Client: What chemical problem does this site on IscA, the Fe-S cluster assembly iron-binding protein from Pseudonocardiaceae, pose for an 81-residue minibinder?

The target sequence is: MTARRAPEGRTVLDIDETAISAIKELTDAAGVAPRGGLRIARTPDQRFDLSIAARPGGDDEVVTSEDGARVFLEPRAAEVLSEKVLDVRTDDDGRFHFGVYPKL

The starting binder is: SPWEKGYLMRLRFFYEGKDGKDKRATGYLRRSKEDPNESIVTLVDSKGNVLEEKIVPKADDFGEMSATLFNAFILFFRKLR

Predicted structure:
Amino acid sequence: MTARRAPEGRTVLDIDETAISAIKELTDAAGVAPRGGLRIARTPDQRFDLSIAARPGGDDEVVTSEDGARVFLEPRAAEVLSEKVLDVRTDDDGRFHFGVYPKL
Amino acid sequence: SPWEKGYLMRLRFFYEGKDGKDKRATGYLRRSKEDPNESIVTLVDSKGNVLEEKIVPKADDFGEMSATLFNAFILFFRKLR
Repeated sequence: MTARRAPEGRTVLDIDETAISAIKELTDAAGVAPRGGLRIARTPDQRFDLSIAARPGGDDEVVTSEDGARVFLEPRAAEVLSEKVLDVRTDDDGRFHFGVYPKL
Repeated sequence: SPWEKGYLMRLRFFYEGKDGKDKRATGYLRRSKEDPNESIVTLVDSKGNVLEEKIVPKADDFGEMSATLFNAFILFFRKLR
């Protein structure tokens, strides 16, 4: 039995472990856990529309962390955020600091 | 409204209110016209009523803007309890 090689994924937005708790807190507060997530869309006029959504859009790319945090990427957003990492830090005041940066 | 015309990022949050009804709140982040070192966050309900508005340090990149809006919503939802 030869092992079958899976195709490489096309989207590379990683959800860093630091972002998992922030996304879960918001989806819990919205009452859409565990299947809900952070939806990120890129508008035609180049703004960001974010939402805490119960489900992905029909053409969305879904990124799920091992601990179940989910990010739904509208196709233009998926392209803009390709090969990036989403992370979150919490400062001493309990505020979140989000970052999106290249993987390499 | 100035927030609908000028926002750089918005965050829509659908939730269940205390009355059991589905509700929506939207946070808009825009630049301050009065001070270029500041941004303005406005949270509004589905009818357009302002729930909260505050001036924050300038937020220009995706990380700064998203952090600002997420923190505003977390604090807002903690108050609803």

Consultant: A binder has to satisfy the backbone hydrogen bonds of an exposed strand edge while covering a greasy surface bordered by charges. This one pairs its first strand with target F48, L50 and I52, and lays its second helix across target L26, F96 and F98. Every structure and outcome we discuss is computed, not measured.

Client: Take binder edits R10Y, R12W and E16V in the first strand. Both arginines pair with the target backbone, R10 also forms a salt bridge with target D49, and E16 grazes target A30. Should this combination be avoided?

Consultant: Yes, predicted binding drops sharply, and no reliable pose emerges. Losing the salt bridge may contribute, but the edits cannot be separated.

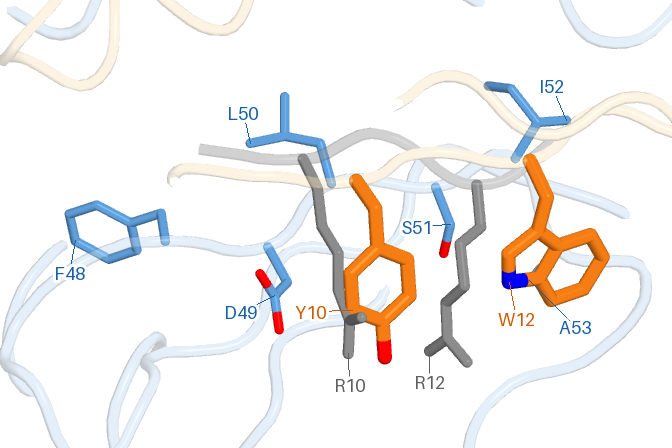
R10Y and R12W beside target F48 through A53, with old side chains gray, new ones orange and target residues blue. Dashes in these pictures mark polar contacts in a single prediction; some don't hold up in repeat predictions, and the text doesn't count them.

Client: Binder E4, in the first helix, only brushes target R47. Describe how E4T compares with the running best.

Consultant: It is predicted to bind about as well. Threonine stays just as peripheral, which probably explains the tolerance. Binder M65 picks up contact with target F48, but the starting design stays.

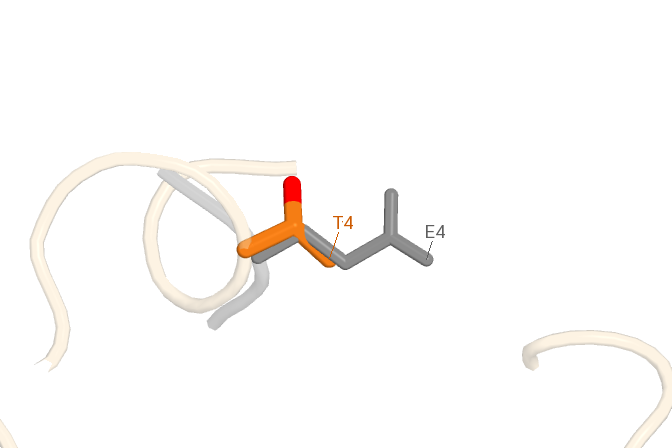
E4T, with no target residue near enough to draw.

Client: Binder M9 rests on target F48 and L50, while loop residue S46 has no lasting target contact. How does M9K with S46P stack up?

Consultant: Far behind in the predictions, without a dependable pose. Lysine would put a charge against hydrophobic side chains, though proline could also distort the binder's loop.

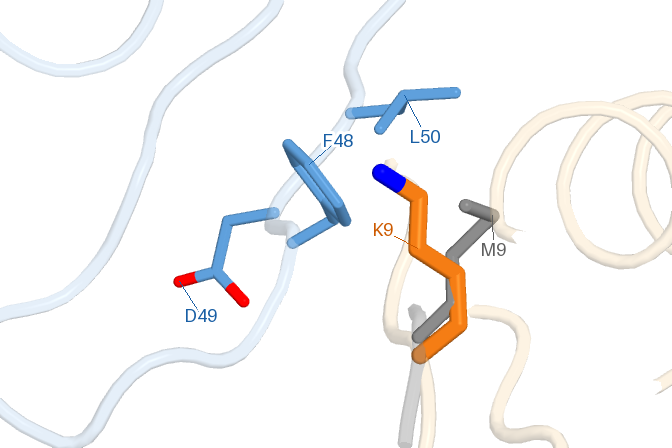
M9K laid onto the earlier design's pose, near target F48, D49 and L50.

Client: Binder L11 lies against target L50 and S51, and F70, in the second helix, meets target L26, L38, L50 and F98. Is L11K with F70M expected to gain affinity?

Consultant: No, predicted affinity falls steeply, and the binder's placement is uncertain. Adding a charge and removing a ring plausibly weaken the same hydrophobic cluster.

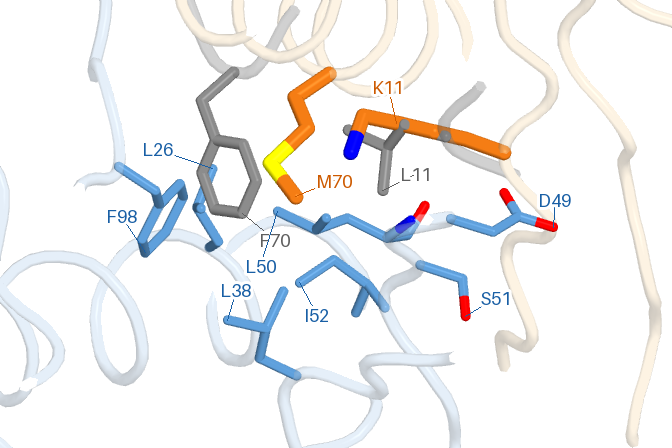
L11K and F70M near target L26, L38, L50, S51 and F98.

Client: Should Y7I, Y15W and F62I together be avoided? Binder loop residue Y7 hydrogen-bonds to target R47 and D49, strand residue Y15 skims target A29 and A30, and helix residue F62 contacts target I40, F48 and V100.

Consultant: Yes, modelled binding is much weaker, with no trustworthy arrangement. Isoleucine can reproduce neither tyrosine's hydroxyl nor phenylalanine's broad face, so either loss could matter.

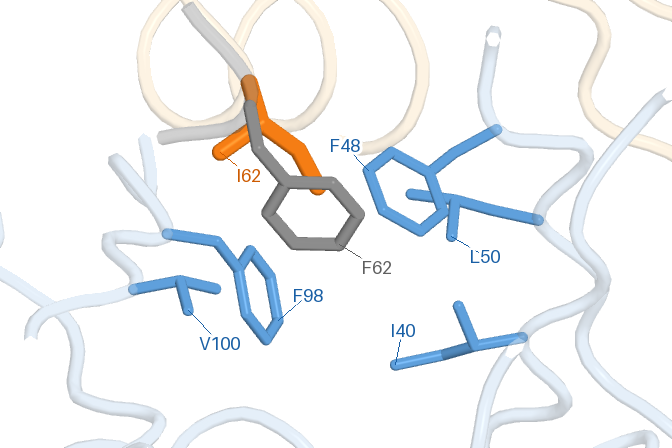
F62I near target I40, F48 and V100.

Client: In the binder's second helix, E64 grazes target F98, while N71 lies against target R95 and hydrogen-bonds to the target F96 backbone. Describe how the E64L, N71W mutant compares.

Consultant: It is predicted to bind far more weakly, and its contacts are unresolved. Tryptophan may be too bulky to keep asparagine's hydrogen bond, although E64L could share the blame.

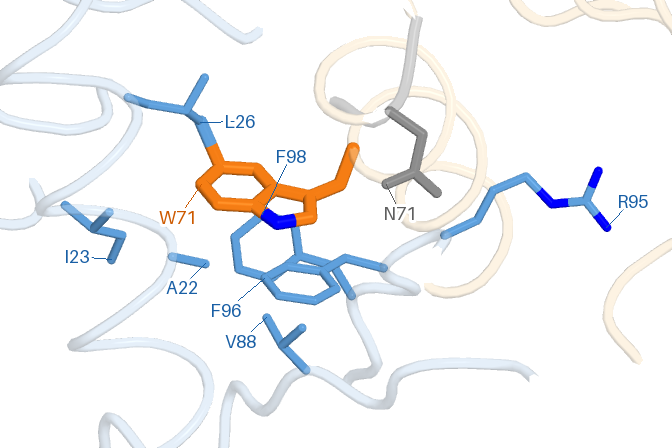
N71W near target L26, R95, F96 and F98.

Client: How does L11V with F70H stack up? Both original binder residues touch target L50.

Consultant: Far behind on predicted binding, with no settled pose. Valine shortens the reach and histidine makes the ring smaller and more polar, so both may cover the hydrophobic surface less well.

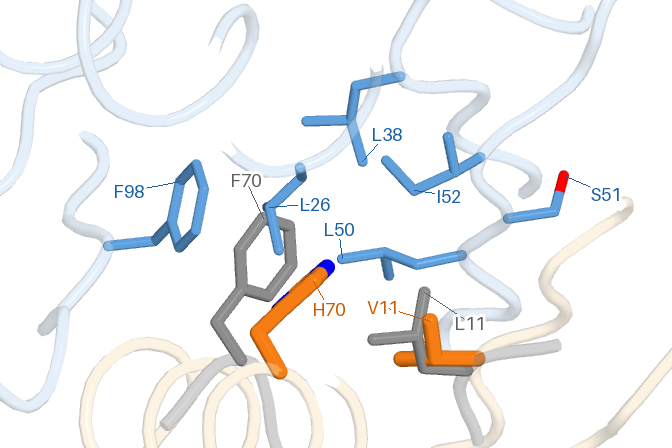
L11V and F70H near target L26, L38, L50 and F98.

Client: Is R10I with G63M and F70M a predicted affinity gain? Binder R10 pairs with target D49, G63 skims target F98 and G99, and F70 sits in the hydrophobic cluster.

Consultant: No, computed affinity is greatly reduced, leaving no credible pose. Replacements of binder R10 and F70 again accompany a loss, but neither is isolated.

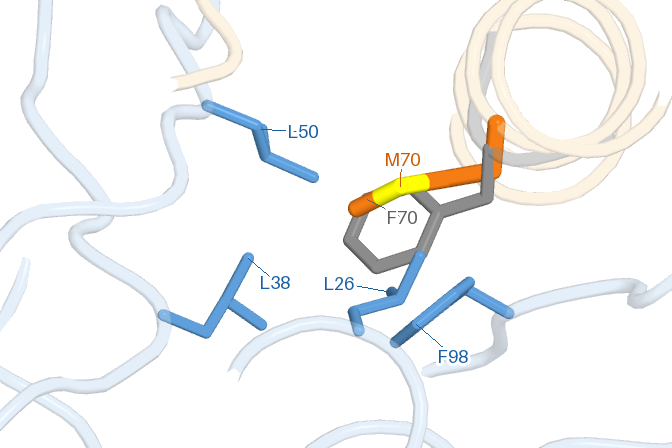
F70M near target L26, L38, L50 and F98.

Client: Should G63D alone be avoided? It puts a charge where the binder's glycine hardly reaches target F98 and G99.

Consultant: Not necessarily; it is predicted to be neutral. Aspartate contacts target G99 and V100 and hydrogen-bonds to the latter's backbone, perhaps just repaying the cost of shedding water. It is not carried forward.

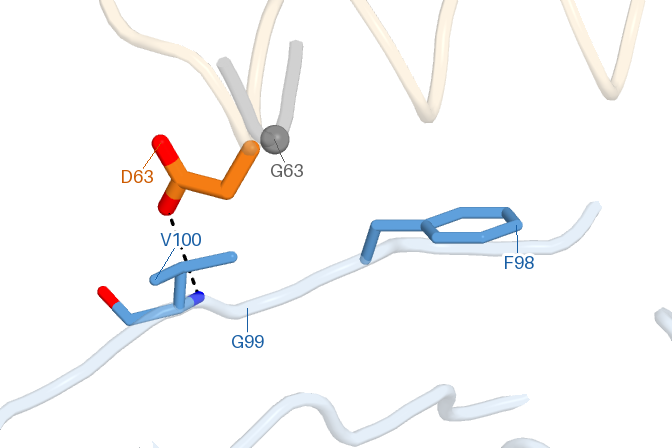
G63D beside target F98, G99 and V100.

Client: Binder strand residue F14 brushes target A30 and I52. In the second helix, S66 touches target F98 and L75 has no regular partner. Describe how the F14D, S66L, L75D mutant compares.

Consultant: It is predicted to bind far more tightly and becomes the running best. Binder D75 forms a salt bridge with target R95, L66 sits against target F98, and D14 only grazes target A30. Binder L11 and F70 also reach target I52 and A22, respectively. Charge pairing and a greasier partner for the target's ring could both help.

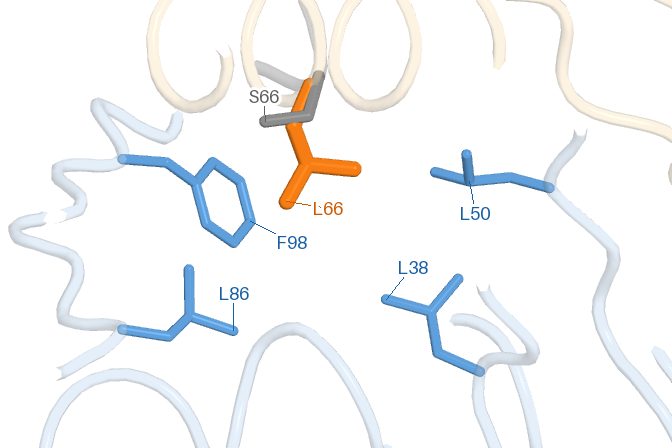
S66L near target L38, L50, L86 and F98.

Client: Binder A67, in that helix, rests on target H97 and F98. How does A67S stack up against the new running best?

Consultant: Ahead of it on predicted binding, so the edit is kept. Serine hydrogen-bonds to the target F98 backbone, apparently satisfying a polar group with little added bulk.

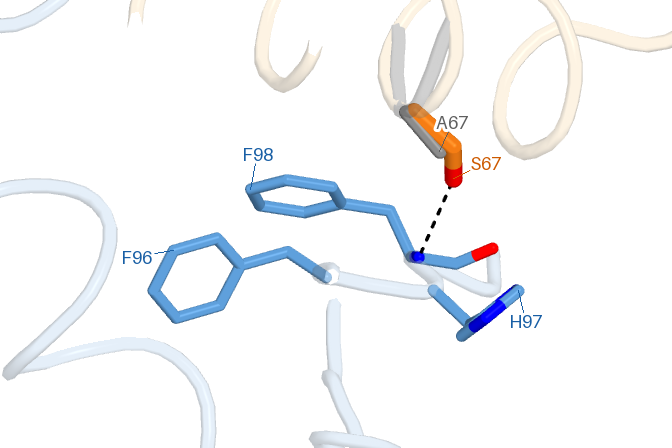
A67S beside target F96, H97 and F98.

Client: Is E4M with F13I expected to gain affinity? Binder E4 skims target R47, and strand residue F13 covers target L26, A29, A30 and I52.

Consultant: Yes, predicted affinity improves, and both edits carry forward. Binder M4 makes a backbone hydrogen bond to target R47, and I13 keeps the ring's partners except target A29. Binder F70 gains target I23, and binder F77 gains target L26 and A29. The smaller isoleucine may let the helix settle closer, though the credit is shared.

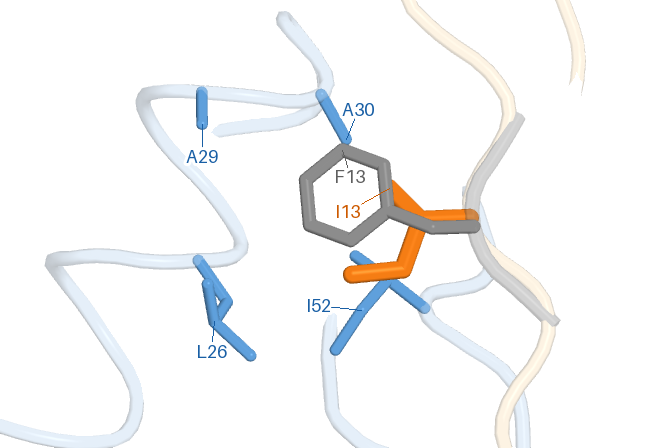
F13I near target L26, A29, A30 and I52.

Client: Should L11G, I13L and E64W together be avoided? Binder L11 contacts target L50 and S51, I13 meets target L26, A30 and I52, and E64 brushes target F98.

Consultant: Yes, predicted binding drops. Glycine scarcely reaches target L50, leucine retains only target I52, and tryptophan remains marginal. Binder R78 gains a hydrogen bond to the target G94 backbone, while binder M4 loses its own. Thinner packing along the strand is the likely cost.

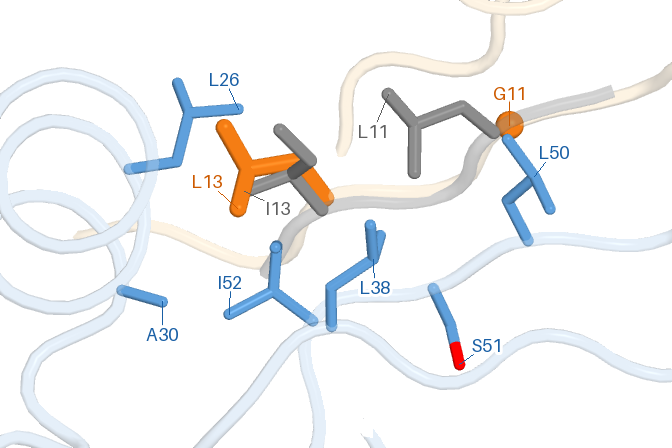
L11G and I13L near target L26, A30, L50 and I52.

Client: Describe how I13Y alone compares, replacing that isoleucine against target L26, A30 and I52.

Consultant: It is predicted to bind more weakly. Tyrosine adds contact with target A29 and a hydrogen bond to the target L26 backbone, yet binder I74 and F77 lose target L26, and binder F70 loses target I23. A ring here seems to crowd out the helix.

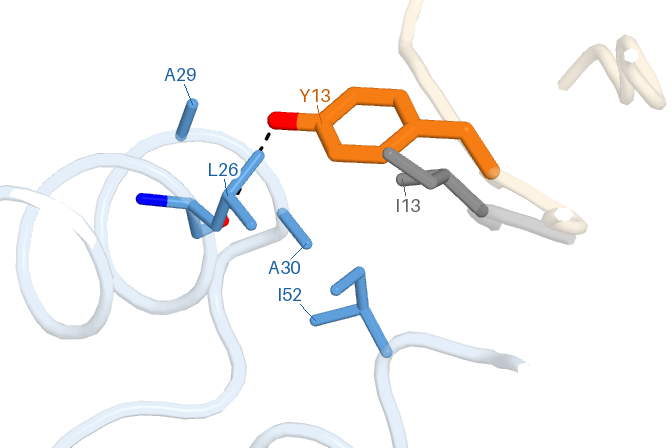
I13Y near target L26, A29, A30 and I52.

Client: How does M9Y with R10A stack up? Binder M9 covers target F48 and L50, and R10 makes the salt bridge to target D49.

Consultant: Far behind, by prediction. Alanine preserves the backbone pairing but loses the salt bridge, tyrosine loses target L50, and binder M4's hydrogen bond disappears. Strand pairing apparently needs support from the side chains.

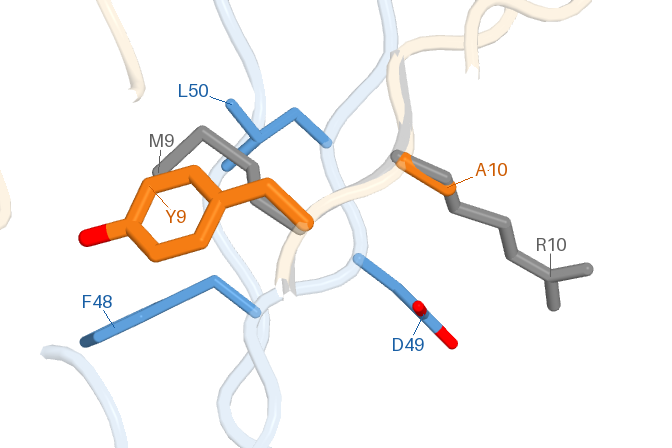
M9Y and R10A beside target F48, D49 and L50.

Client: Is S67I with F77Y a predicted affinity gain? Binder S67 bonds to the target F98 backbone, and F77 leans on target L26 and A29.

Consultant: No, computed affinity falls a long way. Isoleucine touches target H97 and F98 without the hydrogen bond, tyrosine keeps the same partners, and binder L66 reaches target L86. Binder M4's bond also goes. Losing serine's hydroxyl is a plausible cause, consistent with A67S, but F77Y may contribute.

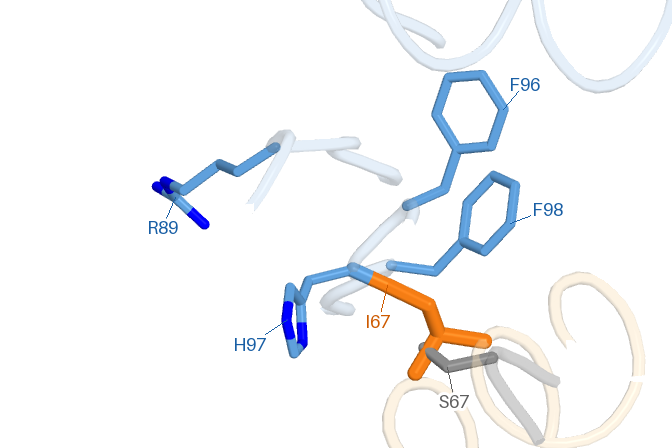
S67I near target F96, H97 and F98.

Client: Should G6A with R12N be avoided? Binder G6, in the first helix, grazes target R47, and R12 pairs with target L50 and I52.

Consultant: Not necessarily; the prediction is neutral, and the running best stands. Both positions keep their contacts, presumably because backbone pairing does not require arginine's side chain.

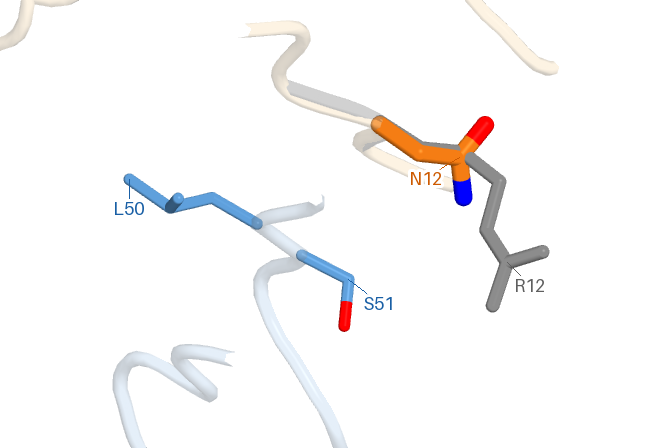
R12N beside target L50 and S51.

Client: Binder K5 bonds through its backbone to target R47, and M65, in the second helix, touches target F48. Describe how the K5D, M65R mutant compares.

Consultant: It is predicted to bind about equally, so neither edit is kept. Aspartate retains the backbone bond, arginine finds no steady partner, and binder M4's bond is lost. Those missing contacts appear dispensable here.

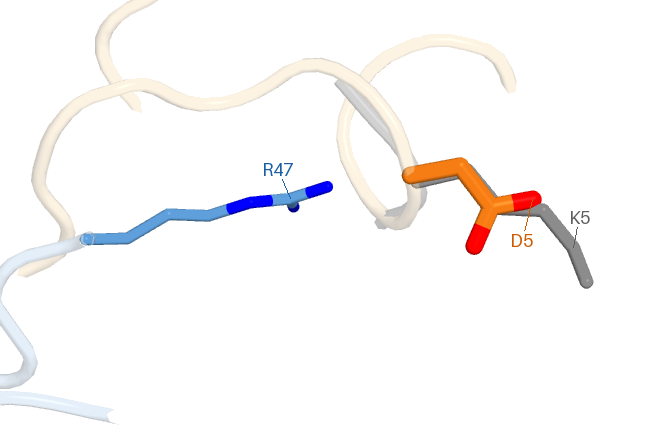
K5D beside target R47.

Client: Which design ranks best overall?

Consultant: The one carrying E4M, F13I, F14D, S66L, A67S and L75D. It is predicted to bind far better than the start, with a confidently modelled interface.

Its sequence is: SPWMKGYLMRLRIDYEGKDGKDKRATGYLRRSKEDPNESIVTLVDSKGNVLEEKIVPKADDFGEMLSTLFNAFIDFFRKLR

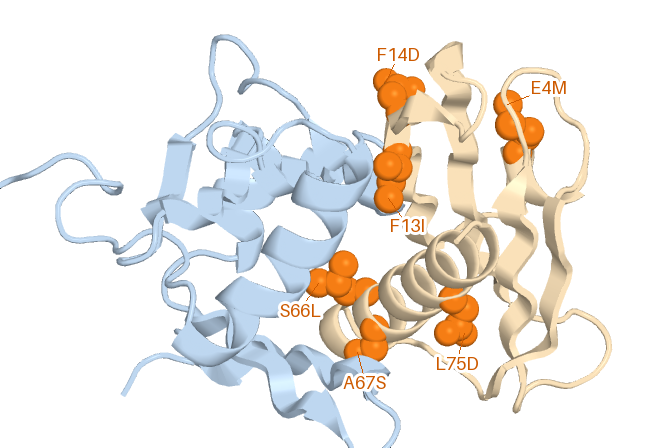
The final complex, with the target pale blue, the binder pale orange and side chains that differ from the start as orange spheres.

Client: What does this target want from a binder?

Consultant: The predictions favor a strand paired through binder positions 8, 10 and 12, with hydrophobic M9 and L11 over target L50, R10 opposite target D49, and compact isoleucine at 13. Along the binder's helix, they favor hydrophobic F62, L66, F70, I74 and F77, small polar S67 and N71 for the target backbone, and D75 and R78 opposite target R95 and E25. Many of these preferences rest on grouped edits or modelled contacts alone; serine over alanine at 67 and isoleucine over tyrosine at 13 are the cleanest comparisons.

Binder positions 4, 5, 6, 12, 63 and 65 tolerate at least some change. The predictions argue against putting charges on the hydrophobic surface, shrinking the side chains that cover it, giving up the salt bridge to target D49, or adding bulk at binder positions 13, 67 and 71.